# A nanobody against a hydrogenase maturation protease

An arginine lies between two phenylalanines on a strand of the target, a hydrogenase maturation protease from Actinomycetota. Such a stretch offers a partner a positive charge, aromatic surface and main-chain groups that can form hydrogen bonds.

The target sequence is: MNSRQKPKITVLGIGNTLMGDDGVGAAVVRDLSAEIDEPNVTMIVGETAGMGLVKHFRDSDIVIVVDSIATEAEPGTIFRFNPDEAGVLNLRSNNIHGMGVAYLVTNARLTGANPEVIVFGVQVGDVRPRDSELTPPVATAARRVCQLVLDELHSLNV

The starting nanobody is: QVQLQESGGGLVQAGGSLRLSCAASGTSISIYTMGWYRQAPGKEREFVAAINSYGSTSYADSVKGRFTISRDNAKNTVYLQMNSLKPEDTAVYYCAVSMVVDPSRRRPAYWGQGTQVTVSS

Predicted starting complex, target first:
Amino acid sequence: MNSRQKPKITVLGIGNTLMGDDGVGAAVVRDLSAEIDEPNVTMIVGETAGMGLVKHFRDSDIVIVVDSIATEAEPGTIFRFNPDEAGVLNLRSNNIHGMGVAYLVTNARLTGANPEVIVFGVQVGDVRPRDSELTPPVATAARRVCQLVLDELHSLNV
Amino acid sequence: QVQLQESGGGLVQAGGSLRLSCAASGTSISIYTMGWYRQAPGKEREFVAAINSYGSTSYADSVKGRFTISRDNAKNTVYLQMNSLKPEDTAVYYCAVSMVVDPSRRRPAYWGQGTQVTVSS
């Protein structure tokens, strides 16, 4: 029987739901919030990656980020990476939030925190202003990412 | 800079076995999906196998049951055990690093230089 404390986990969805596929991160986390009710897991929707989110990186053992990515990949392509190592793979994504996540992690570390951070990025297709509708390939990817985040939480003994 | 170096290729008789290795440098492979692809002369490069950071594996139908992908994160190395080799397996085999979660024959990847596998009848 394991008596150890469960890790504190934040699942953070980033994106503007009024900007088409840019809202995929927020959509995933809102859907997951309906399915998960665990005291050690905090679900946050941040429509921007502002400095107000630093506390979640500071106060959690693990942060799982779901965000949109703009690269040359096909829309709906799902990426999984550590923000510290994204530059080694030469990702072109500056998606509105990519620099913000790395900056948030850096700022949390300046206070002595060292969370484990995993990013799930979904390649966007259409980010023009519209109601919160995702394009079909991104909507399909969003459902897949919901399952992948559940798999991550399971592997962490949530 | 990520660098991938394949080894273990060579000439083998049909029914034989080979083990390919792919040593990575310039990054830790522990959080990424690693894959093997192959390209026979005059053909498109095709997916062979992948293993993600969770340890889940995927295989092309043509190699299922004969090939096994594995990884050793402490050695920063990925392997392809190839058993029951057929002349149709003759190709240059490439190791790839991917940040893409699900395996795909058309998925972009960073590549090694390749190692030749030749299966004689």
């Amino acid at each position: 029987m394991n008596s150890r404390q469960k890790p504190k986990i934040t699942v953070l969805g980033i994106g503007n739901t009024l900007m088409g596929d840019d809202g995929v991160g927020a959509a995933v986390v809102r859907d997951l919030s309906a399915e998960i009710d665990e005291p050690n897991v905090t679900m946050i929707v941040g429509e921007t990656a502002g400095m107000g989110l630093v506390k979640h990186f500071r106060d959690s053992d693990i942060v799982i980020v779901v965000d949109s990515i703009a690269t040359e990949a096909e829309p709906g392509t799902i990426f999984r990476f550590n923000p510290d190592e994204a530059g080694v793979l030469n990702l072109r994504s500056n998606n509105i939030h990519g620099m913000g996540v790395a900056y948030l992690v850096t700022n949390a570390r300046l206070t002595g925190a060292n969370p484990e951070v995993i990013v799930f990025g979904v390649q966007v297709g259409d980010v023009r202003p519209r109601d919160s509708e995702l394009t079909p390939p991104v909507a399909t990817a969003a459902r897949r990412v919901c399952q992948l985040v559940l798999d991550e939480l399971h592997s962490l003994n949530v | 800079q990520v660098q991938l170096q394949e080894s273990g290729g060579g000439l083998v008789q049909a029914g034989g076995s080979l083990r390919l290795s792919c040593a990575a440098s310039g990054t830790s492979i522990s959080i990424y999906t690693m894959g093997w692809y192959r390209q026979a002369p005059g053909k498109e490069r095709e997916f062979v196998a992948a293993i993600n950071s969770y340890g889940s594996t995927s295989y092309a139908d043509s190699v299922k049951g004969r090939f096994t992908i594995s990884r050793d994160n402490a050695k920063n190395t990925v392997y392809l055990q190839m058993n029951s080799l057929k002349p149709e397996d003759t190709a240059v085999y490439y190791c790839a690093v991917s940040m893409v979660v699900d395996p795909s024959r058309r998925r972009p990847a960073y590549w090694g230089q390749g190692t030749q596998v030749t299966v004689s009848s």

Residues are numbered sequentially along each chain, without an antibody numbering scheme. The structures and effects on binding are presumably reasonable guesses, but all are computed and none is measured. Each step makes substitutions in the nanobody and compares the variant with the parent sequence, the best design up to that point.

## The three binding loops

The first step combines Thr27Glu in CDR1 with Asp102Thr in CDR3. The starting nanobody has no reliable placement on the target, so neither original residue has known partners. For the complex, the pair is predicted to be an affinity-reducing change. The variant, which in effect moves a negative charge between loops, also lacks a dependable pose, leaving no contacts to explain the result.

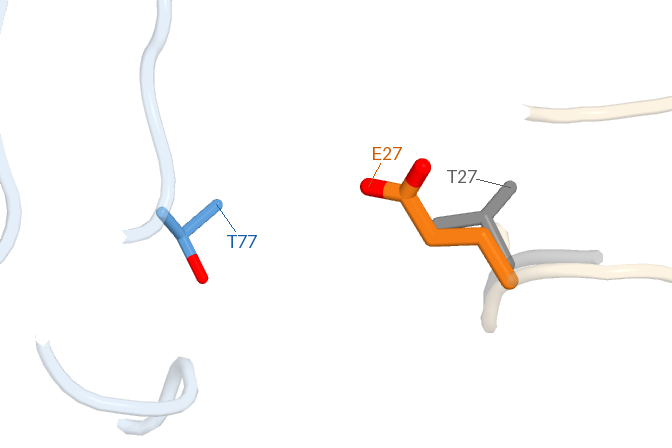
Thr27Glu near the target's Thr77, with the parent laid onto the variant's pose, the old side chain in gray, the new one in orange and target residues in blue. The close-ups each come from a single predicted structure, whose polar contacts are dashed; only those that persist from model to model count as bonds in the text.

The next step makes Tyr32Arg in CDR1 and Asp102Gly, again at positions without established contacts. The predicted affinity class is compromised. The loops become more positive, but the binder's position stays uncertain and the cause cannot be traced.

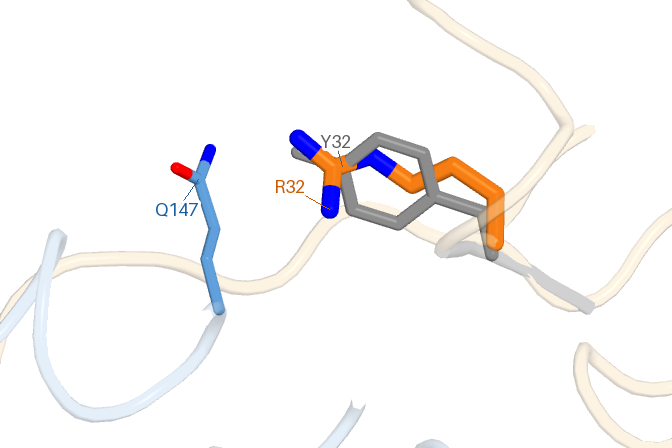
Tyr32Arg near the target's Gln147, with the parent laid onto the variant's pose.

Tyr32Trp enlarges the same unplaced ring, while Ser53Glu puts an acid in CDR2, where the serine likewise has no assigned partner. In the prediction, the change seems to hurt. No trustworthy interface emerges to show why.

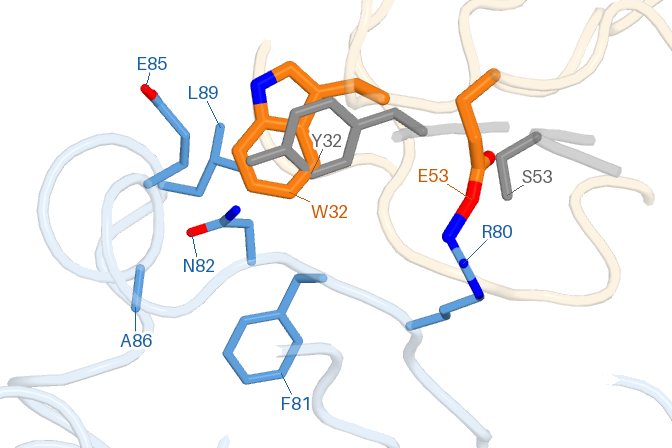
Tyr32Trp and Ser53Glu with the target's Arg80, Phe81, Asn82 and Glu85.

Consider Tyr54Phe in CDR2 with Met99Leu and Ser104Ala in CDR3, all at residues whose contacts are undefined. Together they tend to worsen predicted binding. Removing two hydroxyls and branching a flexible side chain leaves the pose unresolved, and the starting sequence remains the parent.

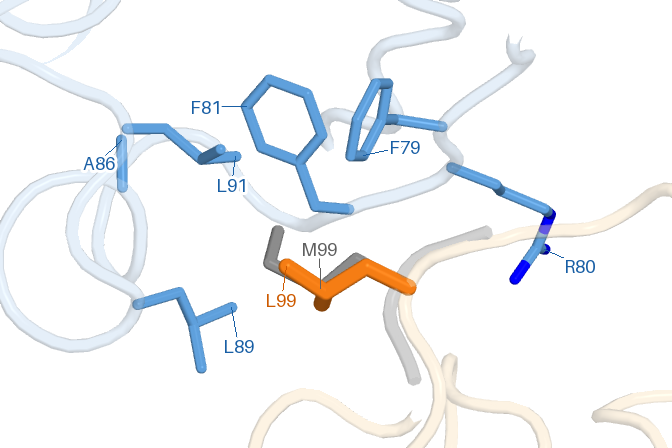
Met99Leu with the target's Phe79, Arg80, Phe81 and Leu89.

Thr27Gly and Ile31Leu alter two CDR1 residues that also have no known partners. Against the target, this variant is predicted to perform better than the parent sequence, and both substitutions are carried forward. A credible pose now appears. Leu31 makes a main-chain hydrogen bond to the target's Arg80 and rests against its Asn82, while Gly27 has no lasting contact. Both substitutions remove a branch next to the backbone, which may let the loop settle on the target, although their contributions cannot be separated.

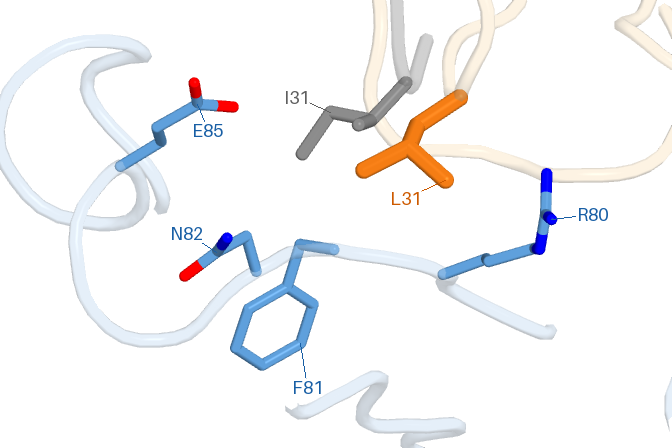
Ile31Leu with the target's Arg80, Phe81, Asn82 and Glu85.

## The Arg80 strand and its flanking helices

Met99Asn and Asp102Asn are tried together. In the new parent, Met99 pairs backbone to backbone with the target's Arg80 and lies against its Phe81 and Leu89, and Asp102 forms a salt bridge with the target's Arg144. The double substitution is predicted to be a strongly affinity-reducing change, and the pose is no longer reliable. Asparagine could still supply the backbone bond, but its short polar side chain is probably a poor match for the nonpolar surface that methionine covers. The loss of charge at position 102 may also contribute.

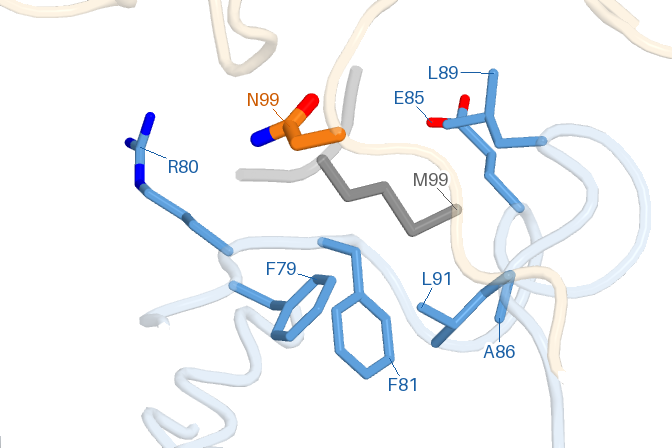
Met99Asn, laid onto the parent's pose, with the target's Arg80, Phe81 and Leu89.

The following step pairs Tyr54Trp with Asp102Ile. Tyr54 hydrogen-bonds to the target's Arg80 and Glu152 and packs against Arg80 and Leu148, bridging strand and helix, while Asp102 holds its salt bridge. The predicted affinity class is severely compromised, with no dependable placement. Tryptophan is bulkier and lacks the hydroxyl, so it may be unable to reproduce the tyrosine's fit. Isoleucine also gives up the ion pair, and either loss could matter.

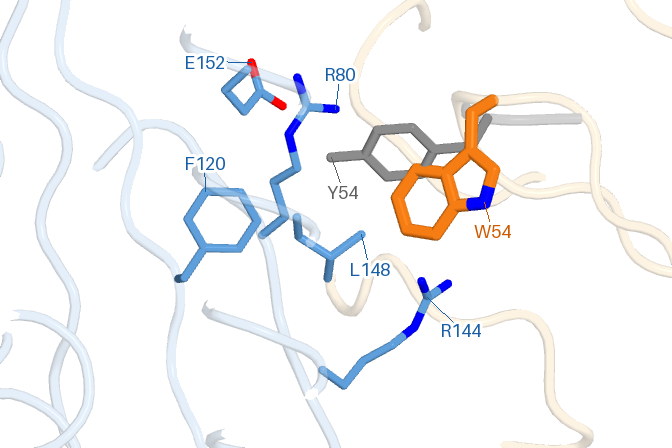
Tyr54Trp, laid onto the parent's pose, with the target's Arg80, Leu148 and Glu152.

Tyr32Phe, Tyr54Phe and Asp102Arg come next. Tyr32 packs on the target's Phe81 and Glu85 and hydrogen-bonds to that glutamate, and the other two residues have the contacts just described. The change seems to hurt predicted binding greatly, and the pose becomes uncertain. Both rings remain but lose their hydroxyls, and a positive charge replaces the partner of the target's Arg144. Lost hydrogen bonds and charge repulsion are both plausible causes.

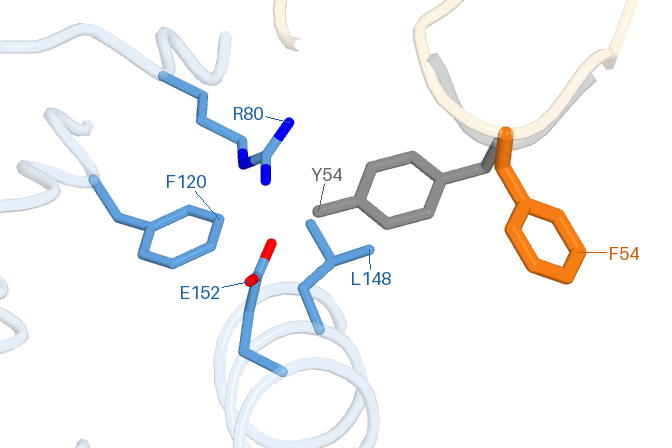
Tyr54Phe, laid onto the parent's pose, with the target's Arg80, Phe120, Leu148 and Glu152.

## The Glu85 helix and CDR3

Consider Tyr32His, Ser104Ala and Arg107Asp. Tyr32 lies against the target's Phe81 and Glu85, whereas Ser104 and Arg107 make no persistent contact. This set tends to improve predicted binding, and the variant becomes the parent sequence. His32 keeps a hydrogen bond to Glu85 without the tyrosine's packing, Ala104 stays clear of the target, and Asp107 only grazes the target's Phe79.

Other CDR3 contacts shift. The binder's Arg105 gains a salt bridge to the target's Glu74 and a hydrogen bond to its Thr77, while Val101 loses its packing on Phe79 and Asp102 its bridge to Arg144. The gain may come from this reseating of the loop, though no single substitution can be credited. The Asp102 bridge appears dispensable, at least in this setting.

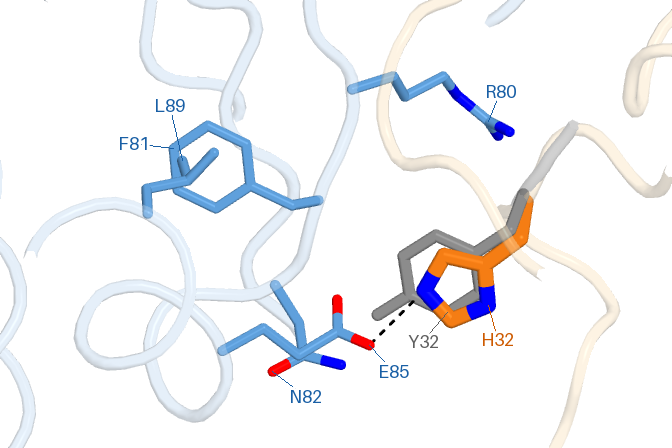
Tyr32His with the target's Arg80, Phe81, Glu85 and Leu89.

His32Tyr then restores the original ring, alongside Met99Phe. Beforehand, His32 hydrogen-bonds to the target's Glu85, and Met99 pairs with the backbone of Arg80 while touching Glu85, Val88 and Leu89. The variant is expected to perform better against the target than the parent sequence, and both substitutions are kept.

Phe99 preserves the methionine's contacts and also reaches the target's Phe81. Tyr32 packs on Phe81 too, and the binder's Tyr110 now supplies a hydrogen bond to Glu85. Leu31 gains contact with the target's Ile118, while Tyr54 loses its bond to Glu152 and Val101 its packing on Arg80. Fuller aromatic coverage of Phe81 is a likely benefit, but it could come from either ring or both.

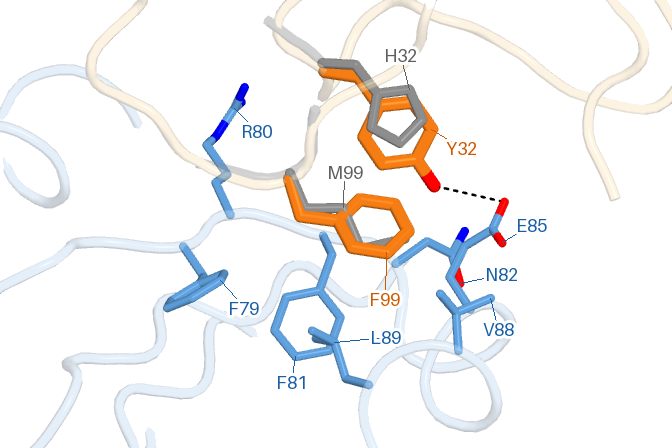
Met99Phe and His32Tyr with the target's Arg80, Phe81, Glu85, Val88 and Leu89.

## The strand around Ile78

Tyr32Leu, Val101His and Arg105Pro form the next step. Tyr32 rests on the target's Phe81, Val101 packs on its Ile78 and pairs with that residue's backbone, and Arg105 forms the salt bridge to Glu74. For the complex, this is predicted to be a strongly affinity-reducing change, and no reliable pose survives. Leucine removes an aromatic contact, histidine puts a polar ring against an aliphatic side chain, and proline both removes a charge and constrains the loop. Any of these could be responsible.

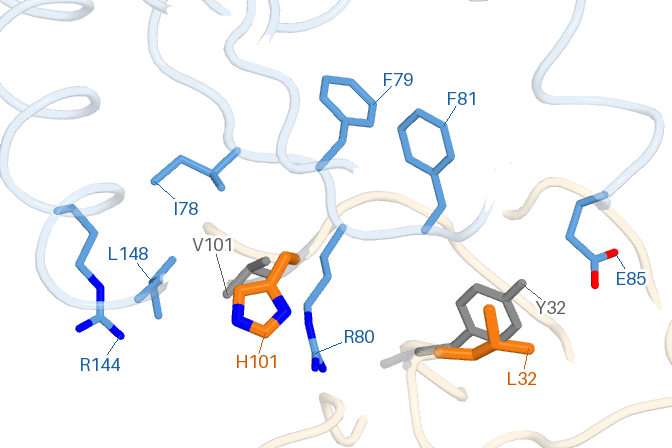
Val101His and Tyr32Leu with the target's Ile78, Arg80, Phe81 and Glu85.

Phe99Val, Val100Ser and Val101Phe rewrite the CDR3 segment that runs along the target's strand. Phe99 and Val101 make the backbone bonds to Arg80 and Ile78, and Val100 between them packs on the target's Thr77 and Phe79. The predicted affinity class is severely compromised, and the placement is lost. Backbone pairing generally needs side chains that fit on either side of it. Here two shrink and one grows, which probably thins the nonpolar packing and may push the chains apart.

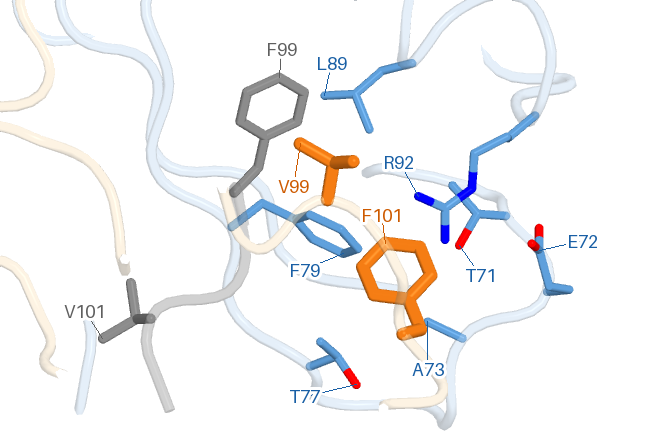
Phe99Val and Val101Phe, laid onto the parent's pose, with the target's Thr77, Phe79, Leu89 and Arg92.

## CDR1 and CDR2 around Arg80

Tyr32Phe, Tyr54Arg and Val101Tyr are combined. The original residues pack on the target's Phe81, Arg80 with Leu148, and Ile78, respectively, and Tyr54 still hydrogen-bonds to Arg80. The change seems to do great harm to predicted binding, leaving the pose in doubt. Arg54 would place like charges together. Position 101 again receives a ring, and the results with histidine, phenylalanine and tyrosine are all consistent with limited room there, though none is tested alone.

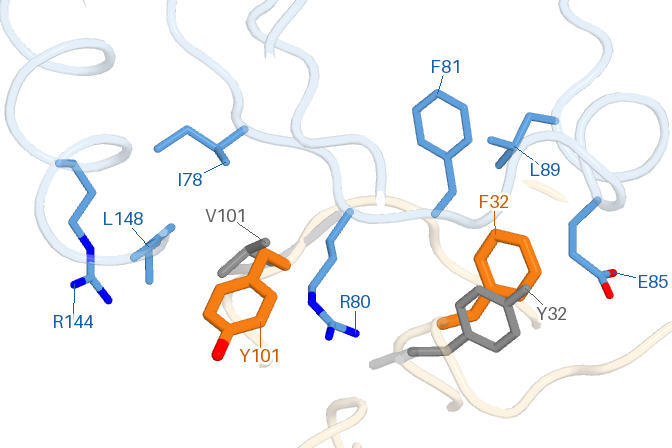
Val101Tyr and Tyr32Phe with the target's Ile78, Arg80, Phe81 and Leu148.

Consider Ser30Tyr with Leu31Ile. Ser30 only brushes the target's Arg80, while Leu31 makes its main-chain bond to that residue and packs on Phe81, Asn82 and Ile118. The pair tends to leave predicted binding about where it is, and the parent sequence stays. Tyr30 gains a hydrogen bond to the target's Glu116. Ile31 retains the main-chain bond and trades contact with Ile118 for packing on Arg80, while the parent's salt bridge from Asp107 to the target's Arg92 disappears. Gains and losses may cancel, and the result cautions against crediting leucine alone for the earlier CDR1 improvement.

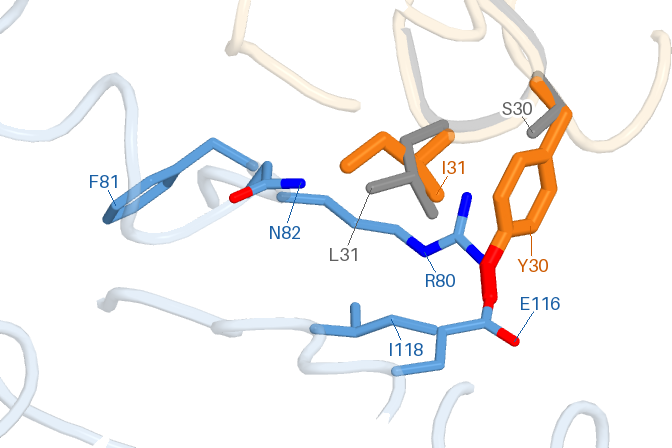
Leu31Ile and Ser30Tyr with the target's Arg80, Phe81, Asn82, Glu116 and Ile118.

Tyr32Phe is next paired with Tyr54Ala, altering the ring on the target's Phe81 and the ring against its Arg80 and Leu148. This variant is predicted to perform far worse than the parent sequence, and it has no dependable pose. Alanine can supply neither the tyrosine's packing nor its side-chain hydrogen bonding, which makes it the likelier cause. Phe32 keeps its ring, but it is only ever tried alongside a substitution of Tyr54, so its own effect is unknown.

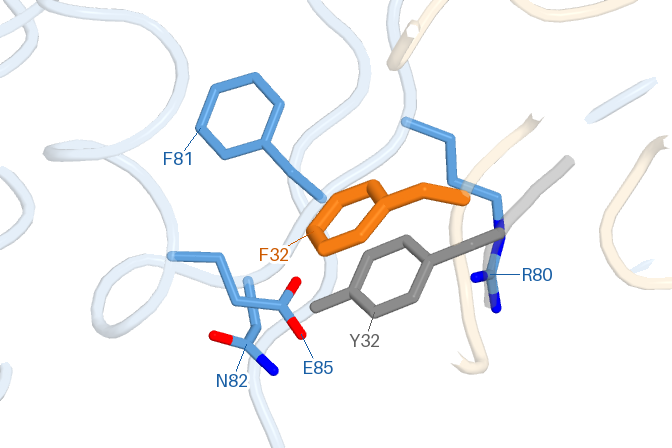
Tyr32Phe with the target's Arg80, Phe81, Asn82 and Glu85.

## What the target asks of a binder

The best design carries Thr27Gly, Ile31Leu, Met99Phe, Ser104Ala and Arg107Asp. It has a confidently modelled interface and is predicted to bind far better than the starting nanobody.

Its sequence is: QVQLQESGGGLVQAGGSLRLSCAASGGSISLYTMGWYRQAPGKEREFVAAINSYGSTSYADSVKGRFTISRDNAKNTVYLQMNSLKPEDTAVYYCAVSFVVDPARRDPAYWGQGTQVTVSS

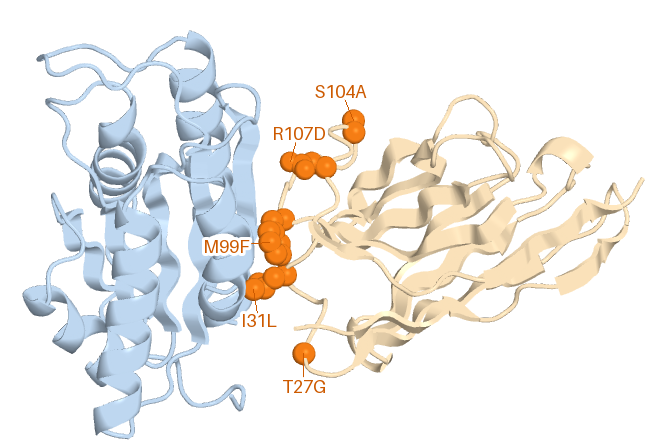
The final complex, with the target in pale blue, the binder in pale orange and the side chains that differ from the start as orange spheres.

The predictions favor a binder that meets the target's Arg80 with all three loops, through hydrogen bonds from Leu31, Ser53, Tyr54 and the backbone of Phe99. CDR3 pairs with the target's strand, using a large nonpolar side chain at 99 to cover Phe81, Val88 and Leu89, and compact valines at 100 and 101 against Thr77, Phe79 and Ile78. They also favor an aliphatic residue at 31, a ring at 32 beside Phe81, and tyrosine at 54 against Arg80 and Leu148. Around this core, the binder's Arg105 and Asp107 complement the target's Glu74 and Arg92, and Tyr110 hydrogen-bonds to Glu85.

The predictions disfavor replacing Tyr54, putting a smaller or polar residue at 99, introducing a ring at 101, and disrupting Val100 or Arg105. These cautions all come from combined substitutions, so they are firmer for the groups tested than for any one position.